Designing a helical minibinder against the AP complex sigma subunit

The site on the eukaryotic AP complex sigma subunit posed a problem of mixed chemistry. Its largely helical surface placed leucines, isoleucine and aromatic rings among polar and charged side chains. A binder had to cover nonpolar surface while compensating any polar groups that it cut off from water.

The target sequence: MLKFLLLVNKQGHTRVSQYYEHLDLEERTNIEAEITRKCLARSDDQCPFMEFKNFKVVYRRYASLLFIVGVDSDENELSILEFIHNFVETLDRYFSNVCELDVSLLFNILLTSLFYGKETN

The starting design, a 65-residue minibinder with two helices: SARRKRQARQILRFLEVQKPKIQQMVRDIQRAGSSAAARKDVSDHRRVLRMINKLMMAQRAEIAA

Predicted structure:
């Protein structure tokens, strides 16, 4: 199951955070800080997958943003990585000069829409 | 290529599901009020809808090629 999505800029600032299970503020703050630090410290040559507590974490760089997805142990992290790669590759092919703000808005609103309608019905 | 057409169909199908939801989000924001924050929020959503429309057009063209 998908647990969280983070979009982080290269300075370490979280631009989008979305949690798919309830976590208290302290736990969310700890996840964002530690995961961001670890992902930004890794080189481009390292595997874009790591374990963090009980989560599998997959990440991928796009433009000036780092895409970070947390899943539970039951999820196939390779399938999620492939979808992220395909979506990022598609954006790269069809948008020139995509800026950080536009990417952040796009993914924030797309992710919010995944849950939309669930609460209004 | 066959790979690119499969990728384009996958992305197009995903966007076709999300676009109406985002349009409803805009209507709901407008229904809740017209504050400066609400107007900015609507503007941001409409900017994203324009990006989505452009991307969907590109995927349709890739599938048709």
């Amino acid at each position: 199951m998908l647990k969280f999505l983070l979009l982080v800029n290269k300075q370490g600032h979280t631009r989008v955070s979305q949690y798919y299970e309830h976590l208290d503020l302290e736990e969310r703050t700890n996840i964002e800080a530690e995961i961001t630090r670890k992902c930004l410290a890794r080189s481009d040559d390292q595997c874009p997958f790591m374990e963090f507590k009980n989560f599998k974490v997959v990440y991928r760089r796009y433009a000036s943003l780092l895409f970070i997805v947390g899943v539970d142990s039951d999820e196939n992290e390779l399938s999620i990585l492939e979808f992220i790669h395909n979506f990022v590759e598609t954006l790269d092919r069809y948008f020139s000069n995509v800026c950080e703000l536009d990417v952040s808005l796009l993914f924030n609103i797309l992710l919010t829409s995944l849950f939309y309608g669930k609460e209004t019905n | 290529s066959a790979r690119r057409k499969r990728q384009a169909r996958q992305i197009l199908r995903f966007l076709e599901v999300q676009k109406p939801k985002i349009q409803q989000m805009v209507r709901d924001i407008q229904r809740a009020g017209s504050s400066a924050a609400a107007r900015k929020d609507v503007s941001d959503h409409r900017r994203v809808l324009r990006m989505i429309n452009k991307l969907m057009m590109a995927q349709r063209a890739e599938i048709a090629a």

All structures and binding effects described here were inferred by computation, and none was observed in an experiment. Each candidate was made from the best design up to that point, called the template, and compared with it.

1. R3H, near the start of binder helix 1, scored level with the template and was not kept. The arginine had only grazed target N86, and the histidine found no lasting partner. Giving up a long, positive side chain probably mattered little because it had been so loosely engaged.

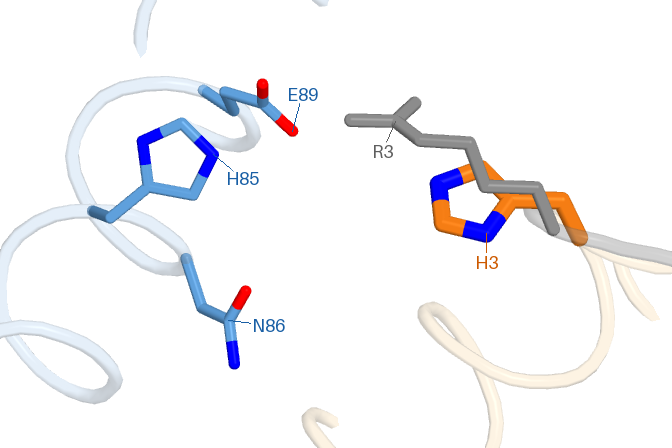
R3H beside target H85, N86 and E89, with the old side chain in gray, the new one in orange and target residues in blue. These views use one predicted model apiece and draw its polar contacts as dashes; the text counts only contacts that most of the models share.

2. With L55E, in binder helix 2, predicted binding was weaker, so the leucine stayed. It had rested against target L91, Y94 and F95, a largely nonpolar cluster. The glutamate candidate could not be placed reliably on the target, which left its contacts unknown. A likely cause of the decline was the cost of stripping water from a carboxylate among hydrocarbon groups that could not balance its charge.

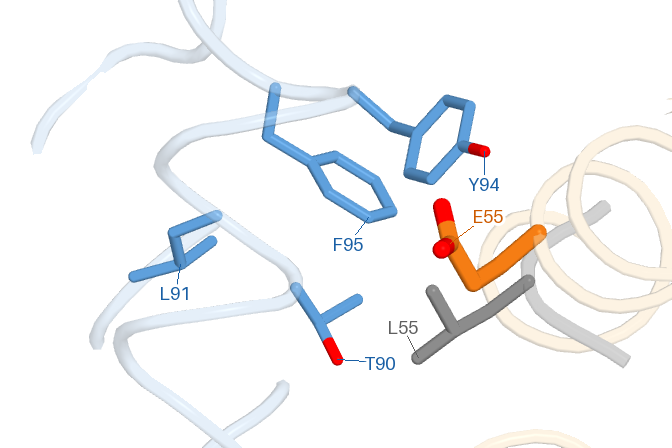
L55E with target T90, L91, Y94 and F95.

3. D44I, also in helix 2, was expected to reduce affinity and was dropped. Both aspartate and isoleucine lay against target L105. Elsewhere, binder L15 picked up target L110, while binder M51 lost target F95. These shifts did not clearly explain the result, but it showed that a neighboring leucine was no guarantee that a hydrophobic substitution would help.

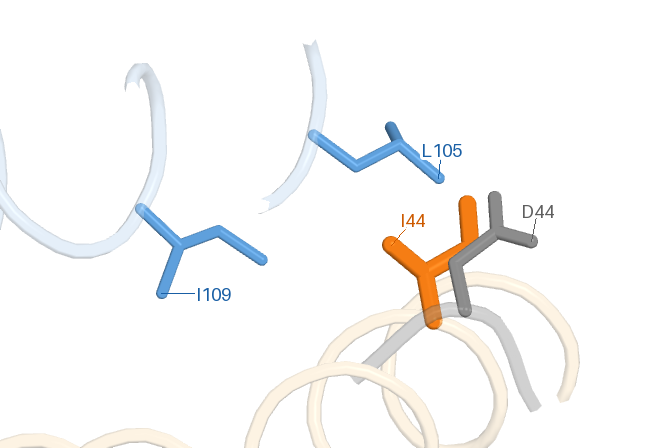
D44I alongside target L105 and I109.

4. K21Q, in helix 1, left predicted binding about the same, and the template kept its lysine. That side chain had leaned on target S113, whereas the glutamine hydrogen-bonded to the backbone of target G117. Binder M51 also lost touch with target F95. The new bond may simply have offset the lost packing.

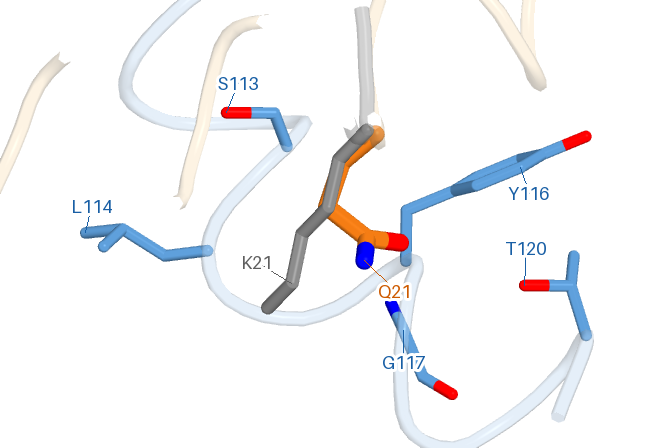
K21Q with target S113, Y116, G117 and their neighbors.

5. R3Q scored about even with the template and was set aside. The glancing contact with target N86 disappeared, and farther along the interface binder L55 gained one with target F87. Since arginine, histidine and glutamine all fared alike, binder position 3 appeared to contribute little.

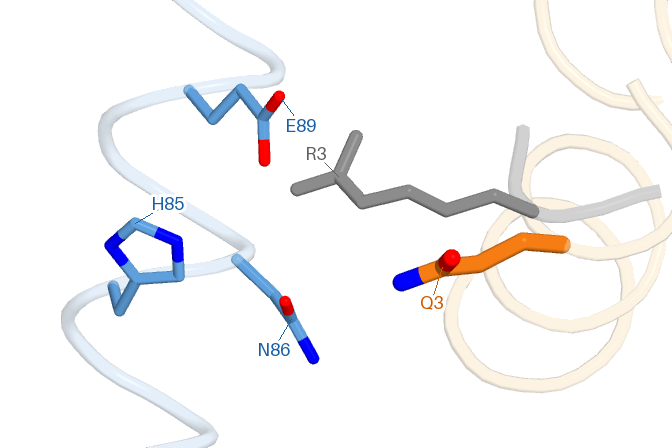
R3Q near target H85, N86 and E89.

6. The candidate carrying V48E, in helix 2, scored far below the template and was discarded. The valine had nestled among target L105, L106 and I109, and no dependable binding arrangement emerged for the glutamate. As at binder position 55, the probable trouble was a charge directed into a nonpolar patch, here a purely aliphatic one.

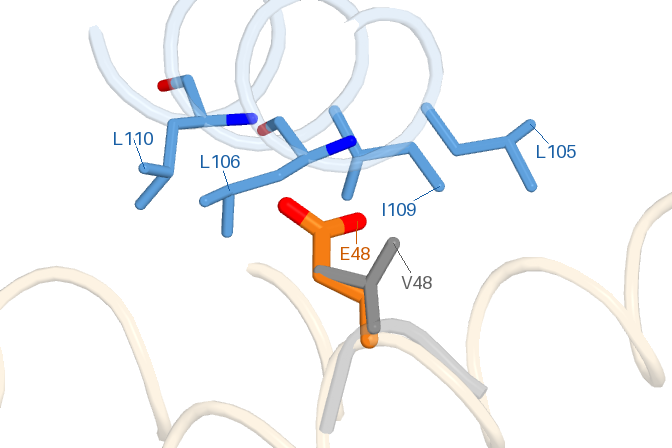
V48E, with the candidate laid onto the template's pose, among target L105, L106, I109 and L110.

7. Q24M, in helix 1, was expected to leave affinity essentially unchanged and was not adopted. Methionine lay against target Y116 just as glutamine had. The two have similar reach, and replacing the amide with a less polar thioether apparently offered the ring little extra.

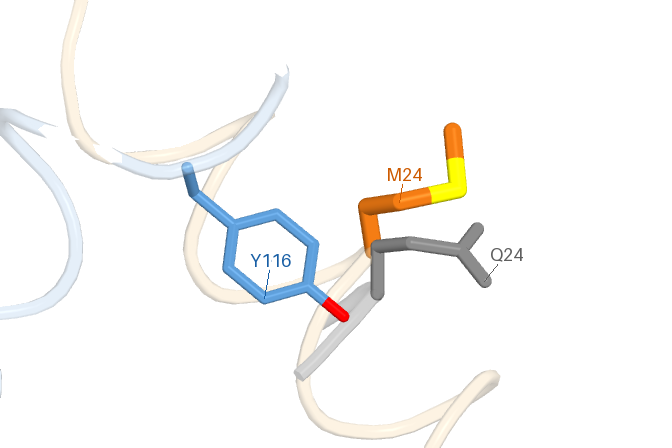
Q24M next to target Y116.

8. After V42I, in helix 2, predicted binding was much as before, and the template stood. Neither side chain made a persistent contact with the target, so the added carbon presumably had nothing there to cover. Binder F14 lost its contact with target F87 at no evident cost.

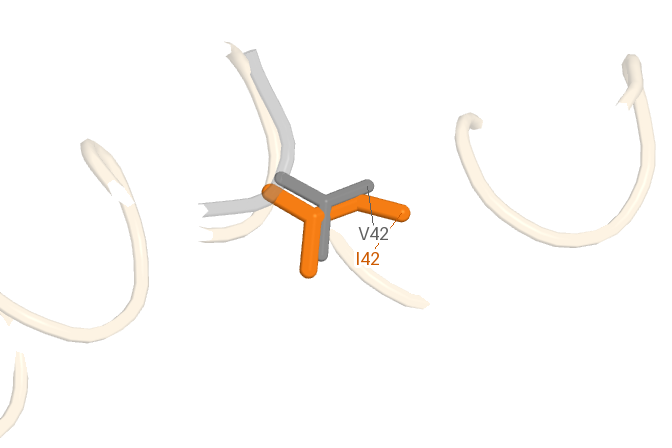
V42I on the binder, with no target residue near enough to be drawn.

9. I11L, in helix 1, scored above the template and was carried forward. Isoleucine had packed against target F87 and T90, yet leucine only brushed T90, so the local contacts did not explain the gain. The surroundings shifted, however. Binder Q7 left target N86 and hydrogen-bonded to target R93, binder F14 lost target F87, and binder Q59 gained both packing and a hydrogen bond with target Y94. Moving the side chain's branch one carbon away from the backbone may have let the helices settle differently on the site.

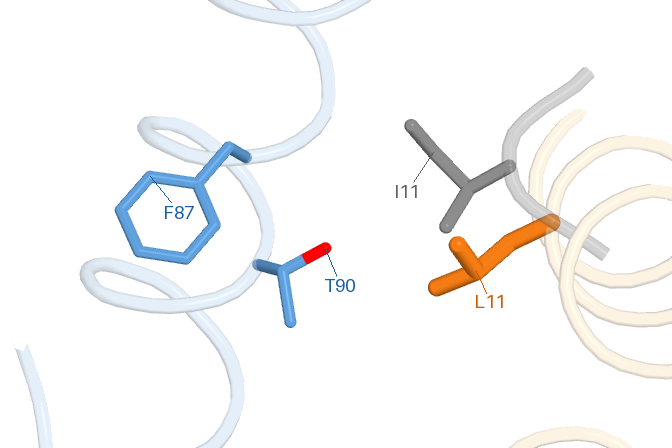
I11L with target F87 and T90.

10. Q59I, toward the end of helix 2, was expected to enhance affinity greatly, and I11L+Q59I became the template. Isoleucine gave up the glutamine's hydrogen bond to target Y94 but remained against that residue, and binder E62 now hydrogen-bonded to it. Binder R4 gained a backbone hydrogen bond with target R93, and binder L11 met target N86, while binder M51 lost target L106 and binder L55 lost target Y94. One plausible reading was a better division of labor, with a nonpolar side chain covering the tyrosine ring and a separate residue supplying the polar partner.

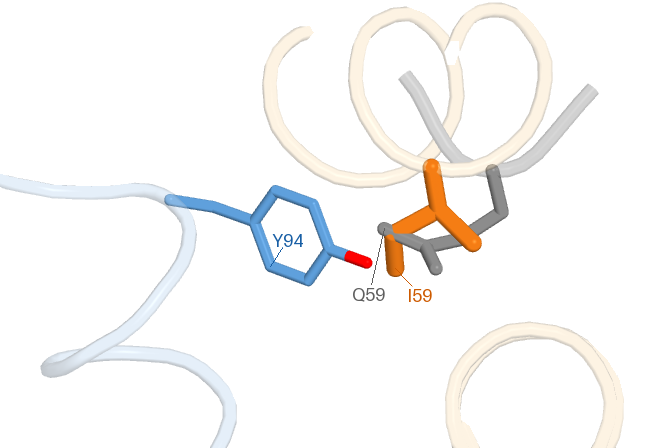
Q59I beside target Y94.

11. Q24I made no appreciable difference to predicted binding and was left out. The contact with target Y116 persisted. Glutamine, methionine and now a branched isoleucine had all maintained it, which suggested that this spot was undemanding about shape and polarity.

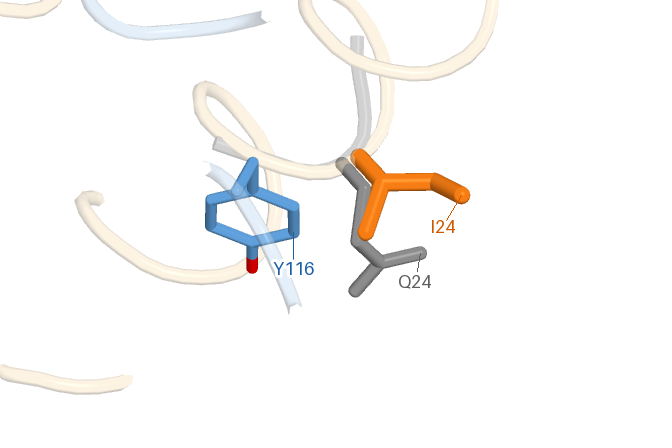
Q24I alongside target Y116.

12. With V48W, predicted binding was much weaker, and valine was retained. In place of the valine's fit against target L105, L106 and I109, there was no trustworthy placement of the binder at all. Tryptophan is hydrophobic but far bulkier, and it probably could not be accommodated. Together with V48E, this implied that the patch selected for small size as well as nonpolar character.

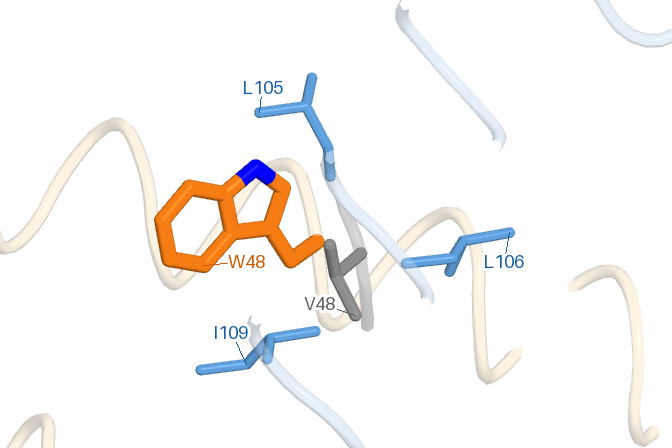
V48W among target L105, L106 and I109.

13. L55I scored on a par with the template, which remained as it was. In this background the leucine touched target T90 and F95, and isoleucine kept those partners and added target Y94. Set against L55E, the result suggested that aliphatic character mattered more here than the position of the branch.

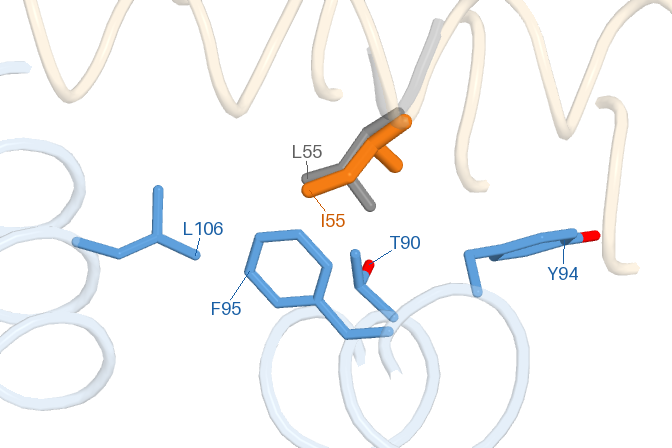
L55I with target T90, Y94, F95 and L106.

14. I59D was expected to reduce affinity sharply and was rejected. Aspartate lost the packing against target Y94 and held no steady contact of its own. The hydrogen bonds from binder E62 to target Y94 and from binder R4 to target R93 went too. Binder L11 moved from target N86 to T90, and binder Q18 and M51 gained target L114 and L106, respectively, without making up the loss. A short, charged side chain seemed unable to cover the tyrosine and support the arrangement around it.

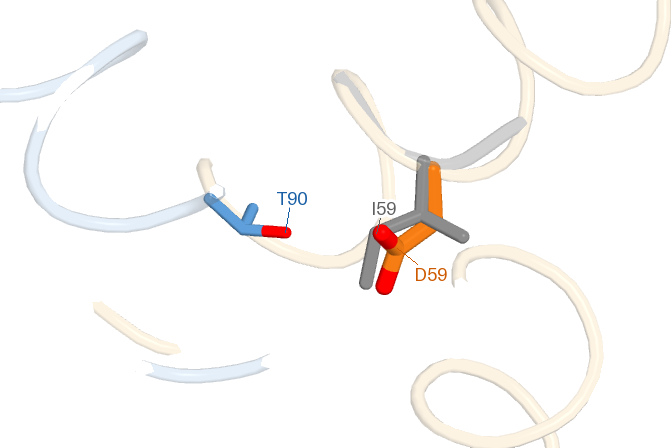
I59D, with the old binder laid onto the new pose, near target T90.

15. I59E scored below the template, so isoleucine again stayed. Glutamate traded the packing against target Y94 for a salt bridge with target R93. Binder R4 lost its backbone hydrogen bond to that arginine, binder F14 replaced binder L11 against target N86, and binder L55 shifted from target F95 to Y94. Reaching a positive partner may explain why glutamate suffered less than aspartate, but the ion pair apparently could not replace nonpolar contact with the ring.

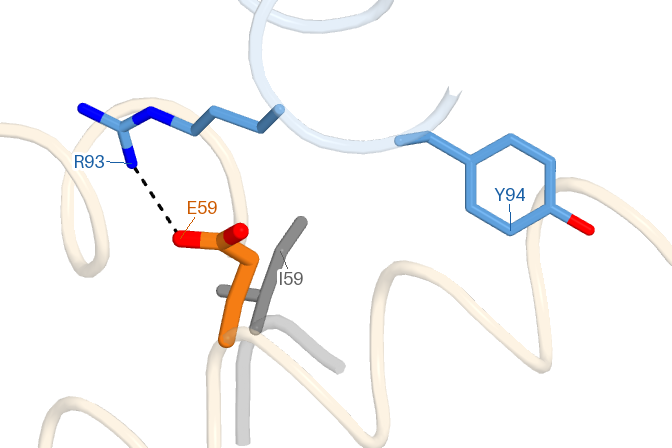
I59E with target R93 and Y94.

16. For I22Y, in helix 1, predicted binding was far weaker, and the substitution went no further. Isoleucine had spanned target I109 and S113, while tyrosine kept only I109. Nearby, binder Q18 lost its packing against target L110 and its hydrogen bond to target S113, and binder K21 also came away from that serine. New contacts from binder L11, F14 and D28 to target Y94, N86 and Y116, respectively, did not compensate. The large ring probably pushed this stretch of the binder away from the target helix.

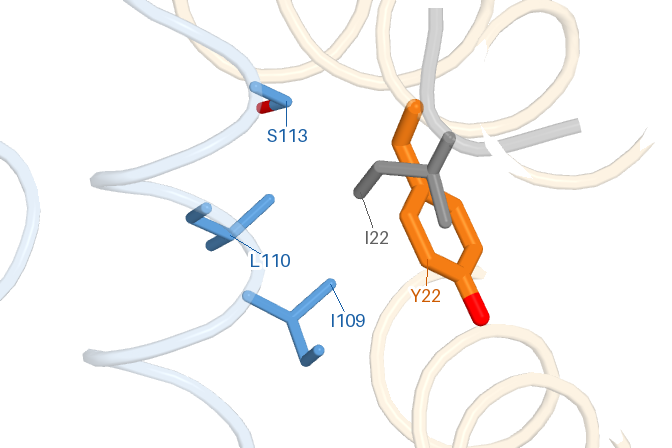
I22Y beside target I109, L110 and S113.

17. R47A, in helix 2, scored about the same as the template and was not taken up. Arginine had formed a salt bridge with target D102 and lain against target L105. Alanine did neither, although binder L55 regained target Y94. The salt bridge may have been worth little overall, as is common when water competes for both charges.

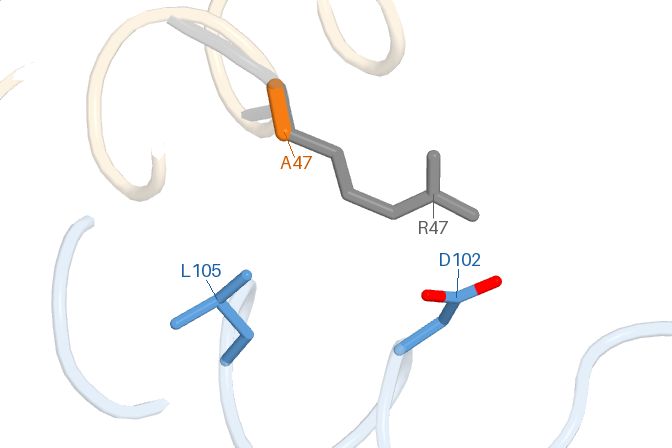
R47A near target D102 and L105.

The best design overall was I11L+Q59I, which scored far above the starting design and had a confidently predicted interface.

Its sequence: SARRKRQARQLLRFLEVQKPKIQQMVRDIQRAGSSAAARKDVSDHRRVLRMINKLMMAIRAEIAA

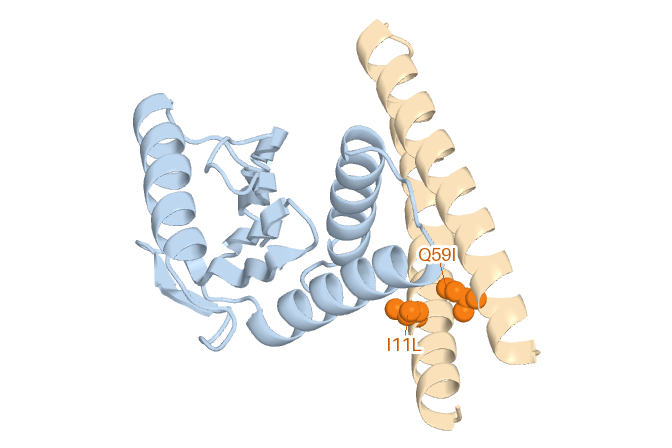
The whole final complex, with the target in pale blue, the binder in pale orange and the side chains changed by I11L+Q59I as orange spheres.

The predictions favored a binder that met this target's nonpolar patches with modestly sized aliphatic side chains. That meant valine at binder position 48 against target L105, L106 and I109, isoleucine at 22 against target I109 and S113, and leucine or isoleucine at 55 against target T90 and F95. The largest gain came from isoleucine at 59 against target Y94, with binder E62 as a neighboring hydrogen-bond partner. Leucine was preferred to isoleucine at binder position 11, possibly through its effect on how the helices sat. Binder F14, Q18, M25 and M51 also lined the final interface, but they were never varied, so their requirements remained unknown.

The changes to avoid, by these predictions, were a negative charge at binder position 48, 55 or 59, a bulky aromatic ring at 22 or 48, and isoleucine in place of binder D44. Binder positions 3, 21, 24, 42 and 47 tolerated the substitutions tried without benefiting from them. Overall, predicted affinity appeared to depend more on well-fitted nonpolar packing than on salt bridges or on added hydrophobicity alone.